The target is bacterioferritin from Gammaproteobacteria.

Target sequence: MADPRIVGYLNRAVAHELSAVQQYLAQARLTAMWGMSDVSECLRRDAQEELDHADRFMTRMFHYGVAPNGSQLAPVRLGRSMAELLERNRELEMDAVRLYDEAAVYCRRVGAAADAELFESILEDELEHVREIDAQDAAVR

Starting binder sequence: MSRDEKDSFRLFAMVKVLTREVYRKAARNPNADSDDDISDFAWSLYDDYMEKNGKNLSPSTKDKLKRFVDSLIEKIKR

All structures and binding outcomes here are predictions, with no experimental measurements behind them.

## Variant 1

Q: Binder F68, in helix 3, rests against target A135. Should I prioritize F68I?

A: Yes; predicted binding rises, and this becomes the parent sequence. I68 meets target A138 and A139, while binder K64 gains a hydrogen bond to the latter's backbone. The smaller side chain may fit these alanines better.

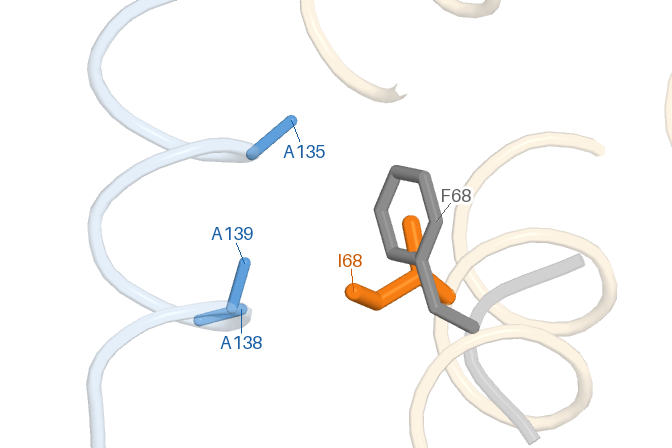
F68I beside target A135, A138 and A139, with the old side chain gray, the new orange and target residues blue. In every panel, a dashed line is a polar contact in that particular model; only those that persist from model to model count as bonds in the text.

## Variant 2

Q: In binder helix 1, F9 touches target M36, V39, M82 and V140. K16 forms salt bridges with target D46 and E132, and R20 with target E49, E128 and E132. Is F9R/K16E/R20M expected to increase affinity?

A: No; a large decrease is expected, and the binder cannot be placed reliably. Losing two positive charges beside an acidic patch is a plausible cause, though no mutation is isolated.

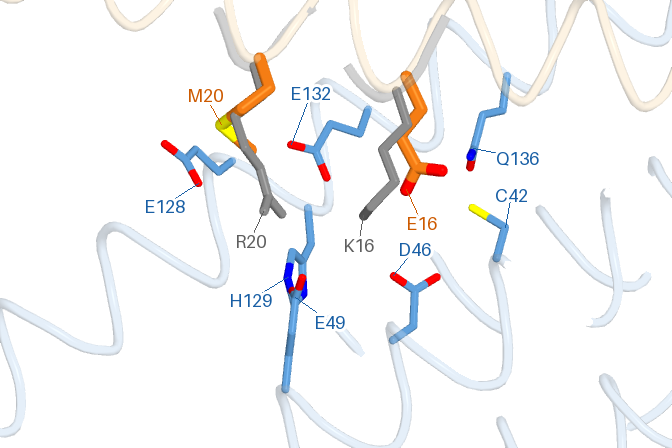
K16E/R20M overlaid on the parent pose, near target D46, E49, E128 and E132.

## Variant 3

Q: Binder F12, in helix 1, nestles among target V39, C42, M82, L86, Q136 and V140. What verdict describes the predicted binding consequence of F12Y?

A: Decline, and a large one. Y12 hydrogen-bonds to target D46 and trades target V39, C42 and V140 for L43 and L85. This largely nonpolar pocket probably accommodates a hydroxyl poorly.

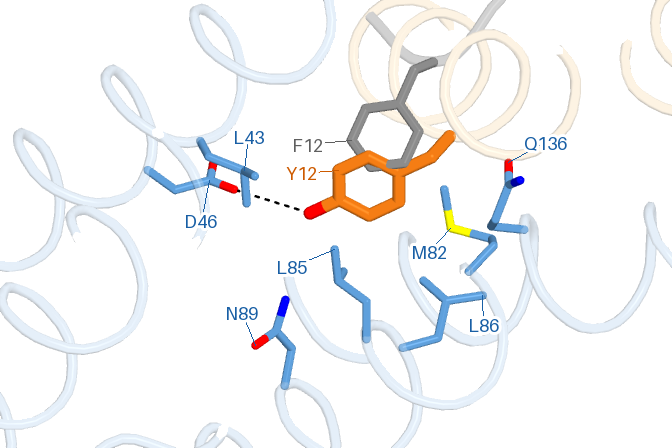
F12Y among target L43, D46, M82, L85 and L86.

## Variant 4

Q: In binder helix 1, S8 grazes target A139, and F9 lies against target M36, V39, M82 and V140. Should I prioritize S8I/F9N?

A: Yes; modelled binding rises, and both mutations join the parent sequence. I8 makes only glancing contacts, while N9 touches target M36 and D38 and hydrogen-bonds to the backbone of target S37, D38 and V39. Its amide may cap the start of that helix, though neither mutation is tested alone.

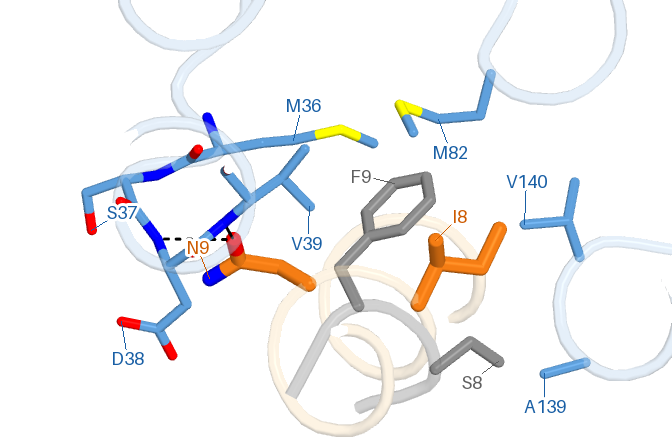
S8I/F9N with target M36, S37, D38, V39 and A139.

## Variant 5

Q: Along binder helix 1, E5 touches target M36, F12 fills the pocket, and Y23 leans on target R131. Is E5D/F12Y/Y23F expected to increase affinity?

A: No; a decrease is expected. The binder shifts: D5 loses steady contact, Y12 hydrogen-bonds to target D137 and R141, and F23 meets target E132. F12Y, unfavorable alone, probably contributes.

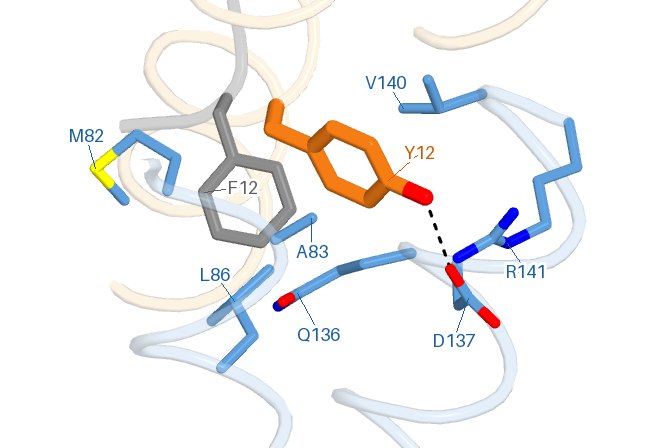
F12Y in overlay, near target M82, D137 and R141.

## Variant 6

Q: Binder F12 occupies the pocket, while I38, in helix 2, has no lasting target contact. What does F12Y/I38V do to predicted binding?

A: Decline, by a wide margin. The binder sits differently, with Y12 hydrogen-bonded to target D137 and V38 still outside the interface. The hydroxyl is again the likelier cause.

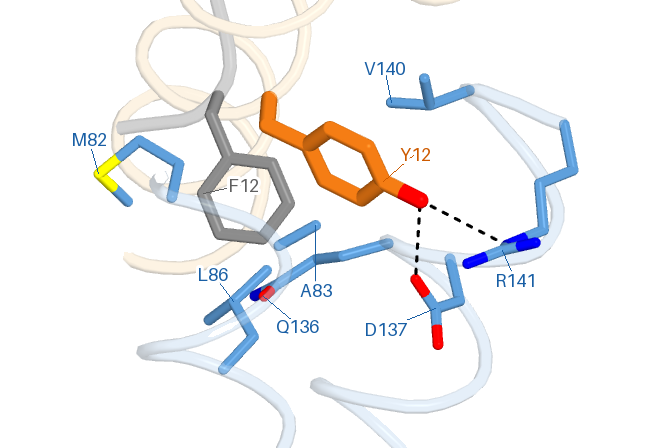
F12Y in overlay, beside target A83, L86 and D137.

## Variant 7

Q: In binder helix 1, E5 contacts target M36 and R10 brushes target D38. Should I prioritize E5D/R10L?

A: No; predicted binding falls sharply. D5 disengages, L10 grazes target M36, and the pose shifts, taking binder N9 from target S37 and D38 to M82. The shorter aspartate may remove a steadying contact, but the two effects are not separated.

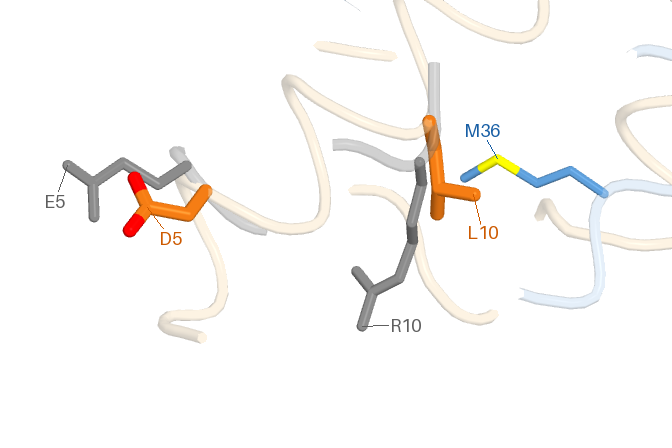
E5D/R10L in overlay, near target M36.

## Variant 8

Q: Binder Y23 lies against target R131, while D35, in binder helix 2, makes no stable contact. Is Y23F/D35K expected to increase affinity?

A: No; essentially no change is expected, and the parent sequence stays. F23 keeps the contact with target R131 and K35 finds no partner, which may explain the tie.

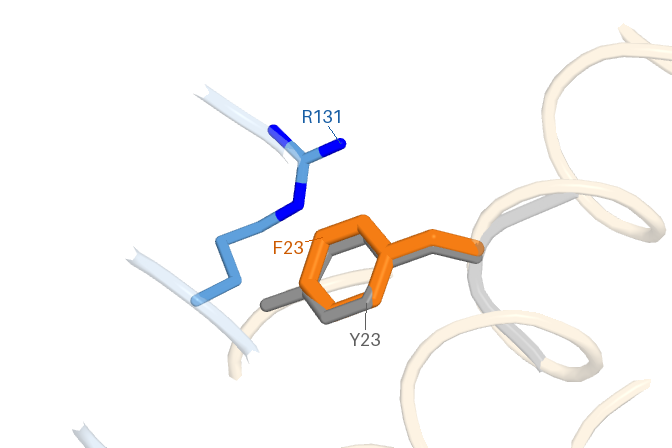
Y23F beside target R131.

## Variant 9

Q: Y23F alone removes the hydroxyl from the binder ring touching target R131. Which word sums up its predicted effect on binding?

A: Decline. F23 still touches target R131, and binder N9 even gains a hydrogen bond to target D38, so the contacts do not explain it. D35K may offset this cost in the previous variant.

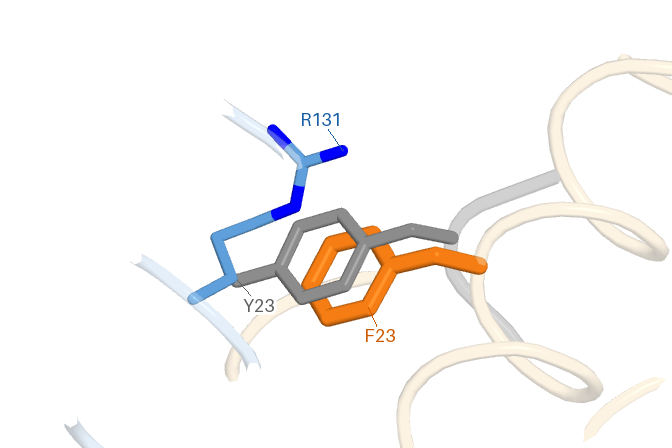
Y23F with target R131.

## Variant 10

Q: Binder I68 sits against target A138 and A139. Should I prioritize I68V?

A: No; computed binding falls steeply. V68 reaches only target A139, and the pose shifts, moving binder N9 to target S81 and M82. Size seems to matter here, with phenylalanine too bulky and valine too short.

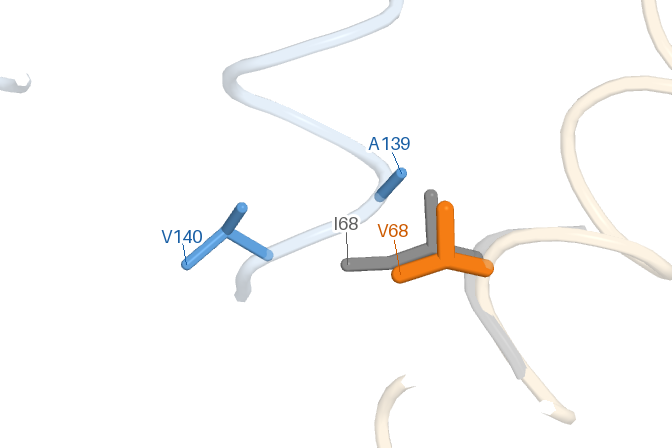
I68V in overlay, near target A139 and V140.

## Variant 11

Q: Binder R20 pairs with target E49, E128 and E132. Is R20N expected to increase affinity?

A: No; a decrease is expected. N20 holds no steady contact, presumably because a short, neutral amide can neither reach these glutamates nor balance their charge.

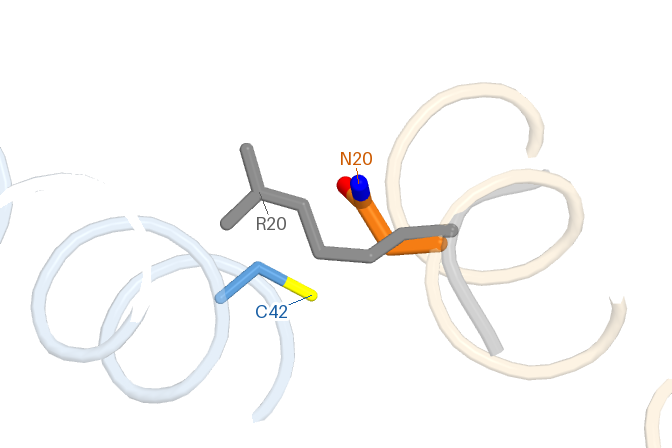
R20N in overlay, with target C42.

## Variant 12

Q: Binder F12 sits in the pocket, and Y46, in helix 2, has no regular target partner. What verdict describes the predicted binding consequence of F12Y/Y46L?

A: Decline. L46 stays uninvolved, while the binder shifts and Y12 hydrogen-bonds to target D137. The hydroxyl's need for a polar partner may drive the move.

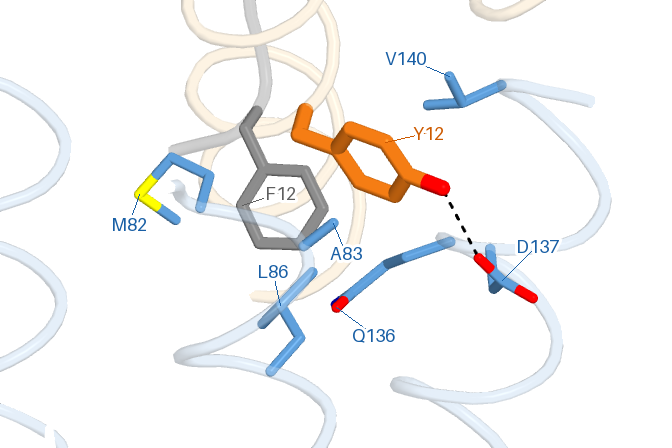
F12Y in overlay, among target M82, D137 and V140.

## Variant 13

Q: Binder E5 touches target M36, F12 fills the pocket, and K66, in helix 3, lacks a stable contact. Should I prioritize E5D/F12Y/K66A?

A: No; predicted binding falls. Neither D5 nor A66 engages the target, and Y12 bonds to target D137 in a shifted pose. The resemblance to earlier variants suggests tyrosine is partly responsible.

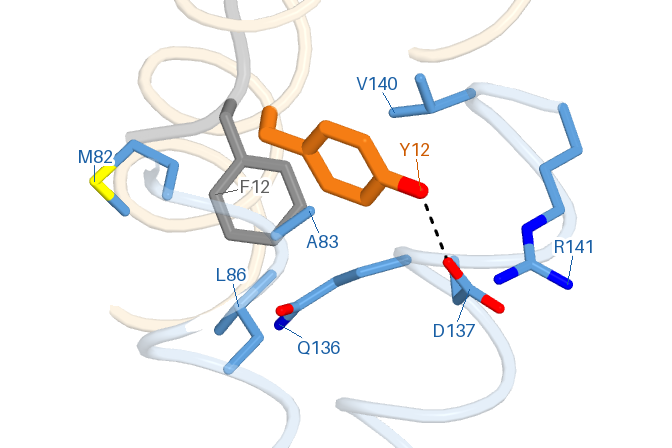
F12Y in overlay, with target L86, D137 and V140.

## Variant 14

Q: Binder N9 bonds to the target backbone from S37 to V39, R10 skims target D38, and R20 bridges three target glutamates. Is N9L/R10M/R20H expected to increase affinity?

A: No; a large decrease is expected, and no dependable pose emerges. Leucine's side chain cannot hydrogen-bond and histidine is mostly neutral, so two polar anchors probably disappear together.

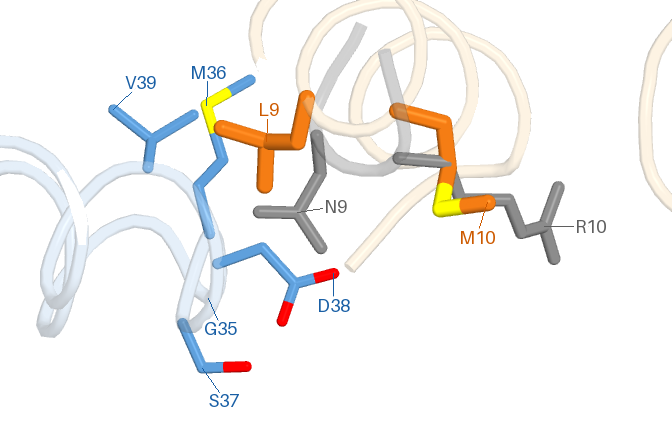
N9L/R10M overlaid on the parent pose, near target G35 through V39.

## Variant 15

Q: Binder R10 brushes target D38, while K16 and R20 pair with the target's acidic patch. What does R10K/K16R/R20K do to predicted binding?

A: Decline, and a steep one. In a different pose, K10 grazes target M36, R16 lies against target M82, L86 and Q136, and K20 takes over target D46 and E132. Charge is conserved, so side-chain shape and reach apparently matter too.

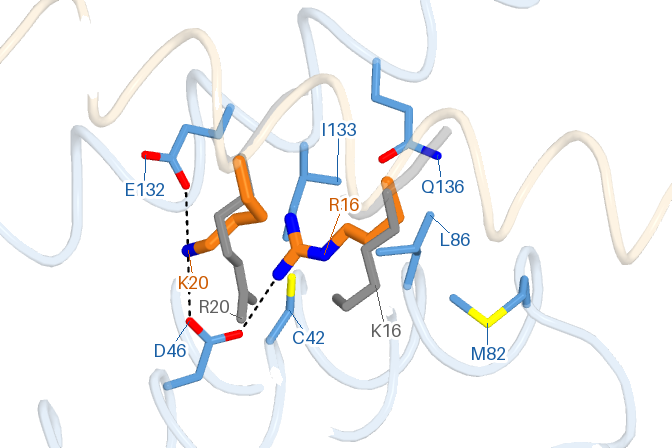
K16R/R20K in overlay, with target D46, M82, L86 and E132.

## Variant 16

Q: Binder N9 holds the target backbone around D38, and F12 fills the pocket. Should I prioritize N9D/F12A?

A: No; modelled binding falls. D9 moves to target S81 and M82, A12 hardly reaches target M82 and V140, and binder K16 loses its salt bridge to target E132. An emptied pocket and repulsion from target D38 could both contribute.

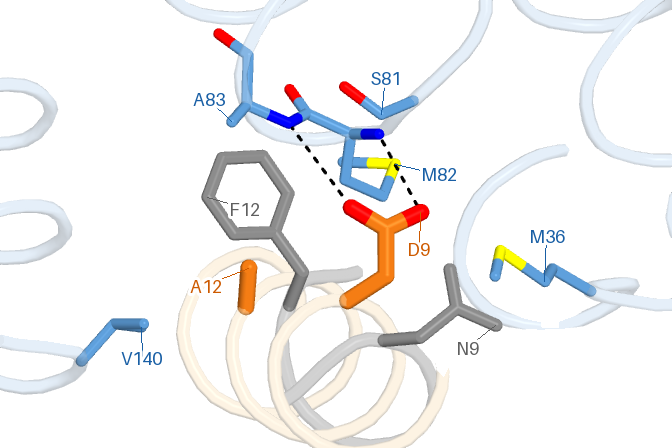
N9D/F12A in overlay, near target S81, M82 and V140.

## Variant 17

Q: Binder R10 lightly touches target D38, while binder D4 (helix 1) and N56 (a loop) make no steady contact. Is D4K/R10L/N56K expected to increase affinity?

A: Yes, an increase is expected, and this becomes the parent sequence. L10 still grazes target D38, and neither lysine finds a steady partner. Binder N9 trades its hydrogen bond to target S37 for another to D38. Binder L11 and F12 gain target A139, though F12 leaves target V39 and C42. Extra positive charge may suit this acidic target, but no single mutation can be credited.

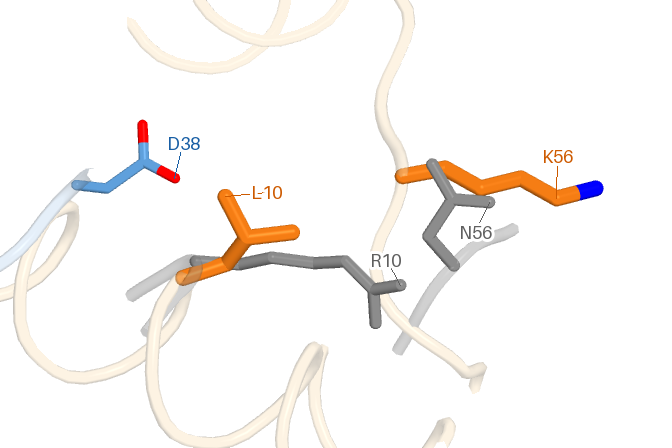
R10L/N56K with target D38.

## Variant 18

Q: Binder F12 now touches target M82, Q136, A139 and V140, Y23 meets target R131, and I38 has no stable partner. Which word sums up the predicted effect of F12Y/Y23F/I38V on binding?

A: Decline, by a lot. Y12 shifts toward target A83 and L86, F23 moves to target E132, and V38 stays uninvolved. Binder N9 loses its hydrogen bonds to target D38. Both aromatic mutations are unfavorable alone, so both may contribute.

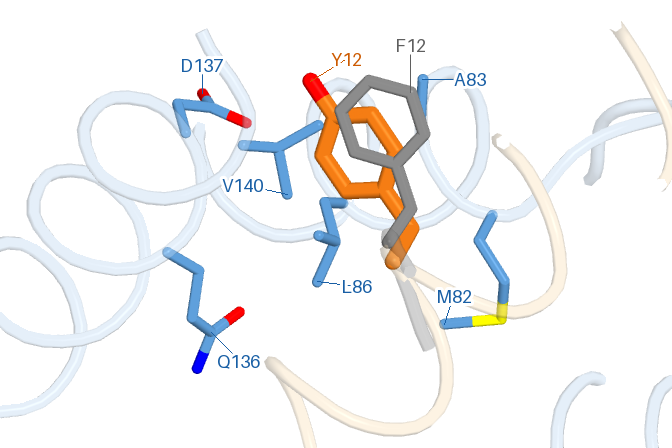
F12Y in overlay, beside target M82, A83, L86 and V140.

## What the target wants

The best design is variant 17, which carries D4K/S8I/F9N/R10L/N56K/F68I and is predicted to bind far better than the starting binder.

Final sequence: MSRKEKDINLLFAMVKVLTREVYRKAARNPNADSDDDISDFAWSLYDDYMEKNGKKLSPSTKDKLKRIVDSLIEKIKR

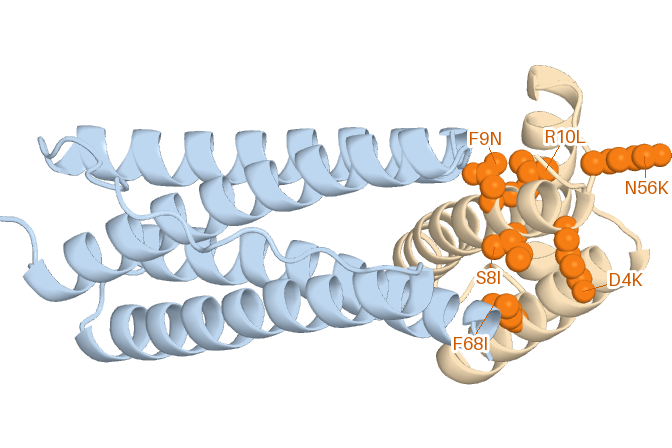
The final complex, with the target pale blue, the binder pale orange and mutated side chains as orange spheres.

The predictions favor an interface carried by binder helix 1: asparagine at 9 to hydrogen-bond around target D38 and V39, phenylalanine at 12 against target M82 and Q136, and tyrosine at 23 on target R131. They also favor lysine at 16 and arginine at 20 facing target D46, E49, E128 and E132, supported from helix 3 by isoleucine at 68 against target A138 and A139.

They argue against tyrosine at 12, valine at 68, phenylalanine alone at 23, and removing or interchanging the basic side chains at 16 and 20. Variants that shorten binder E5 or replace N9 also fare worse in the predictions, although those mutations are never tested alone.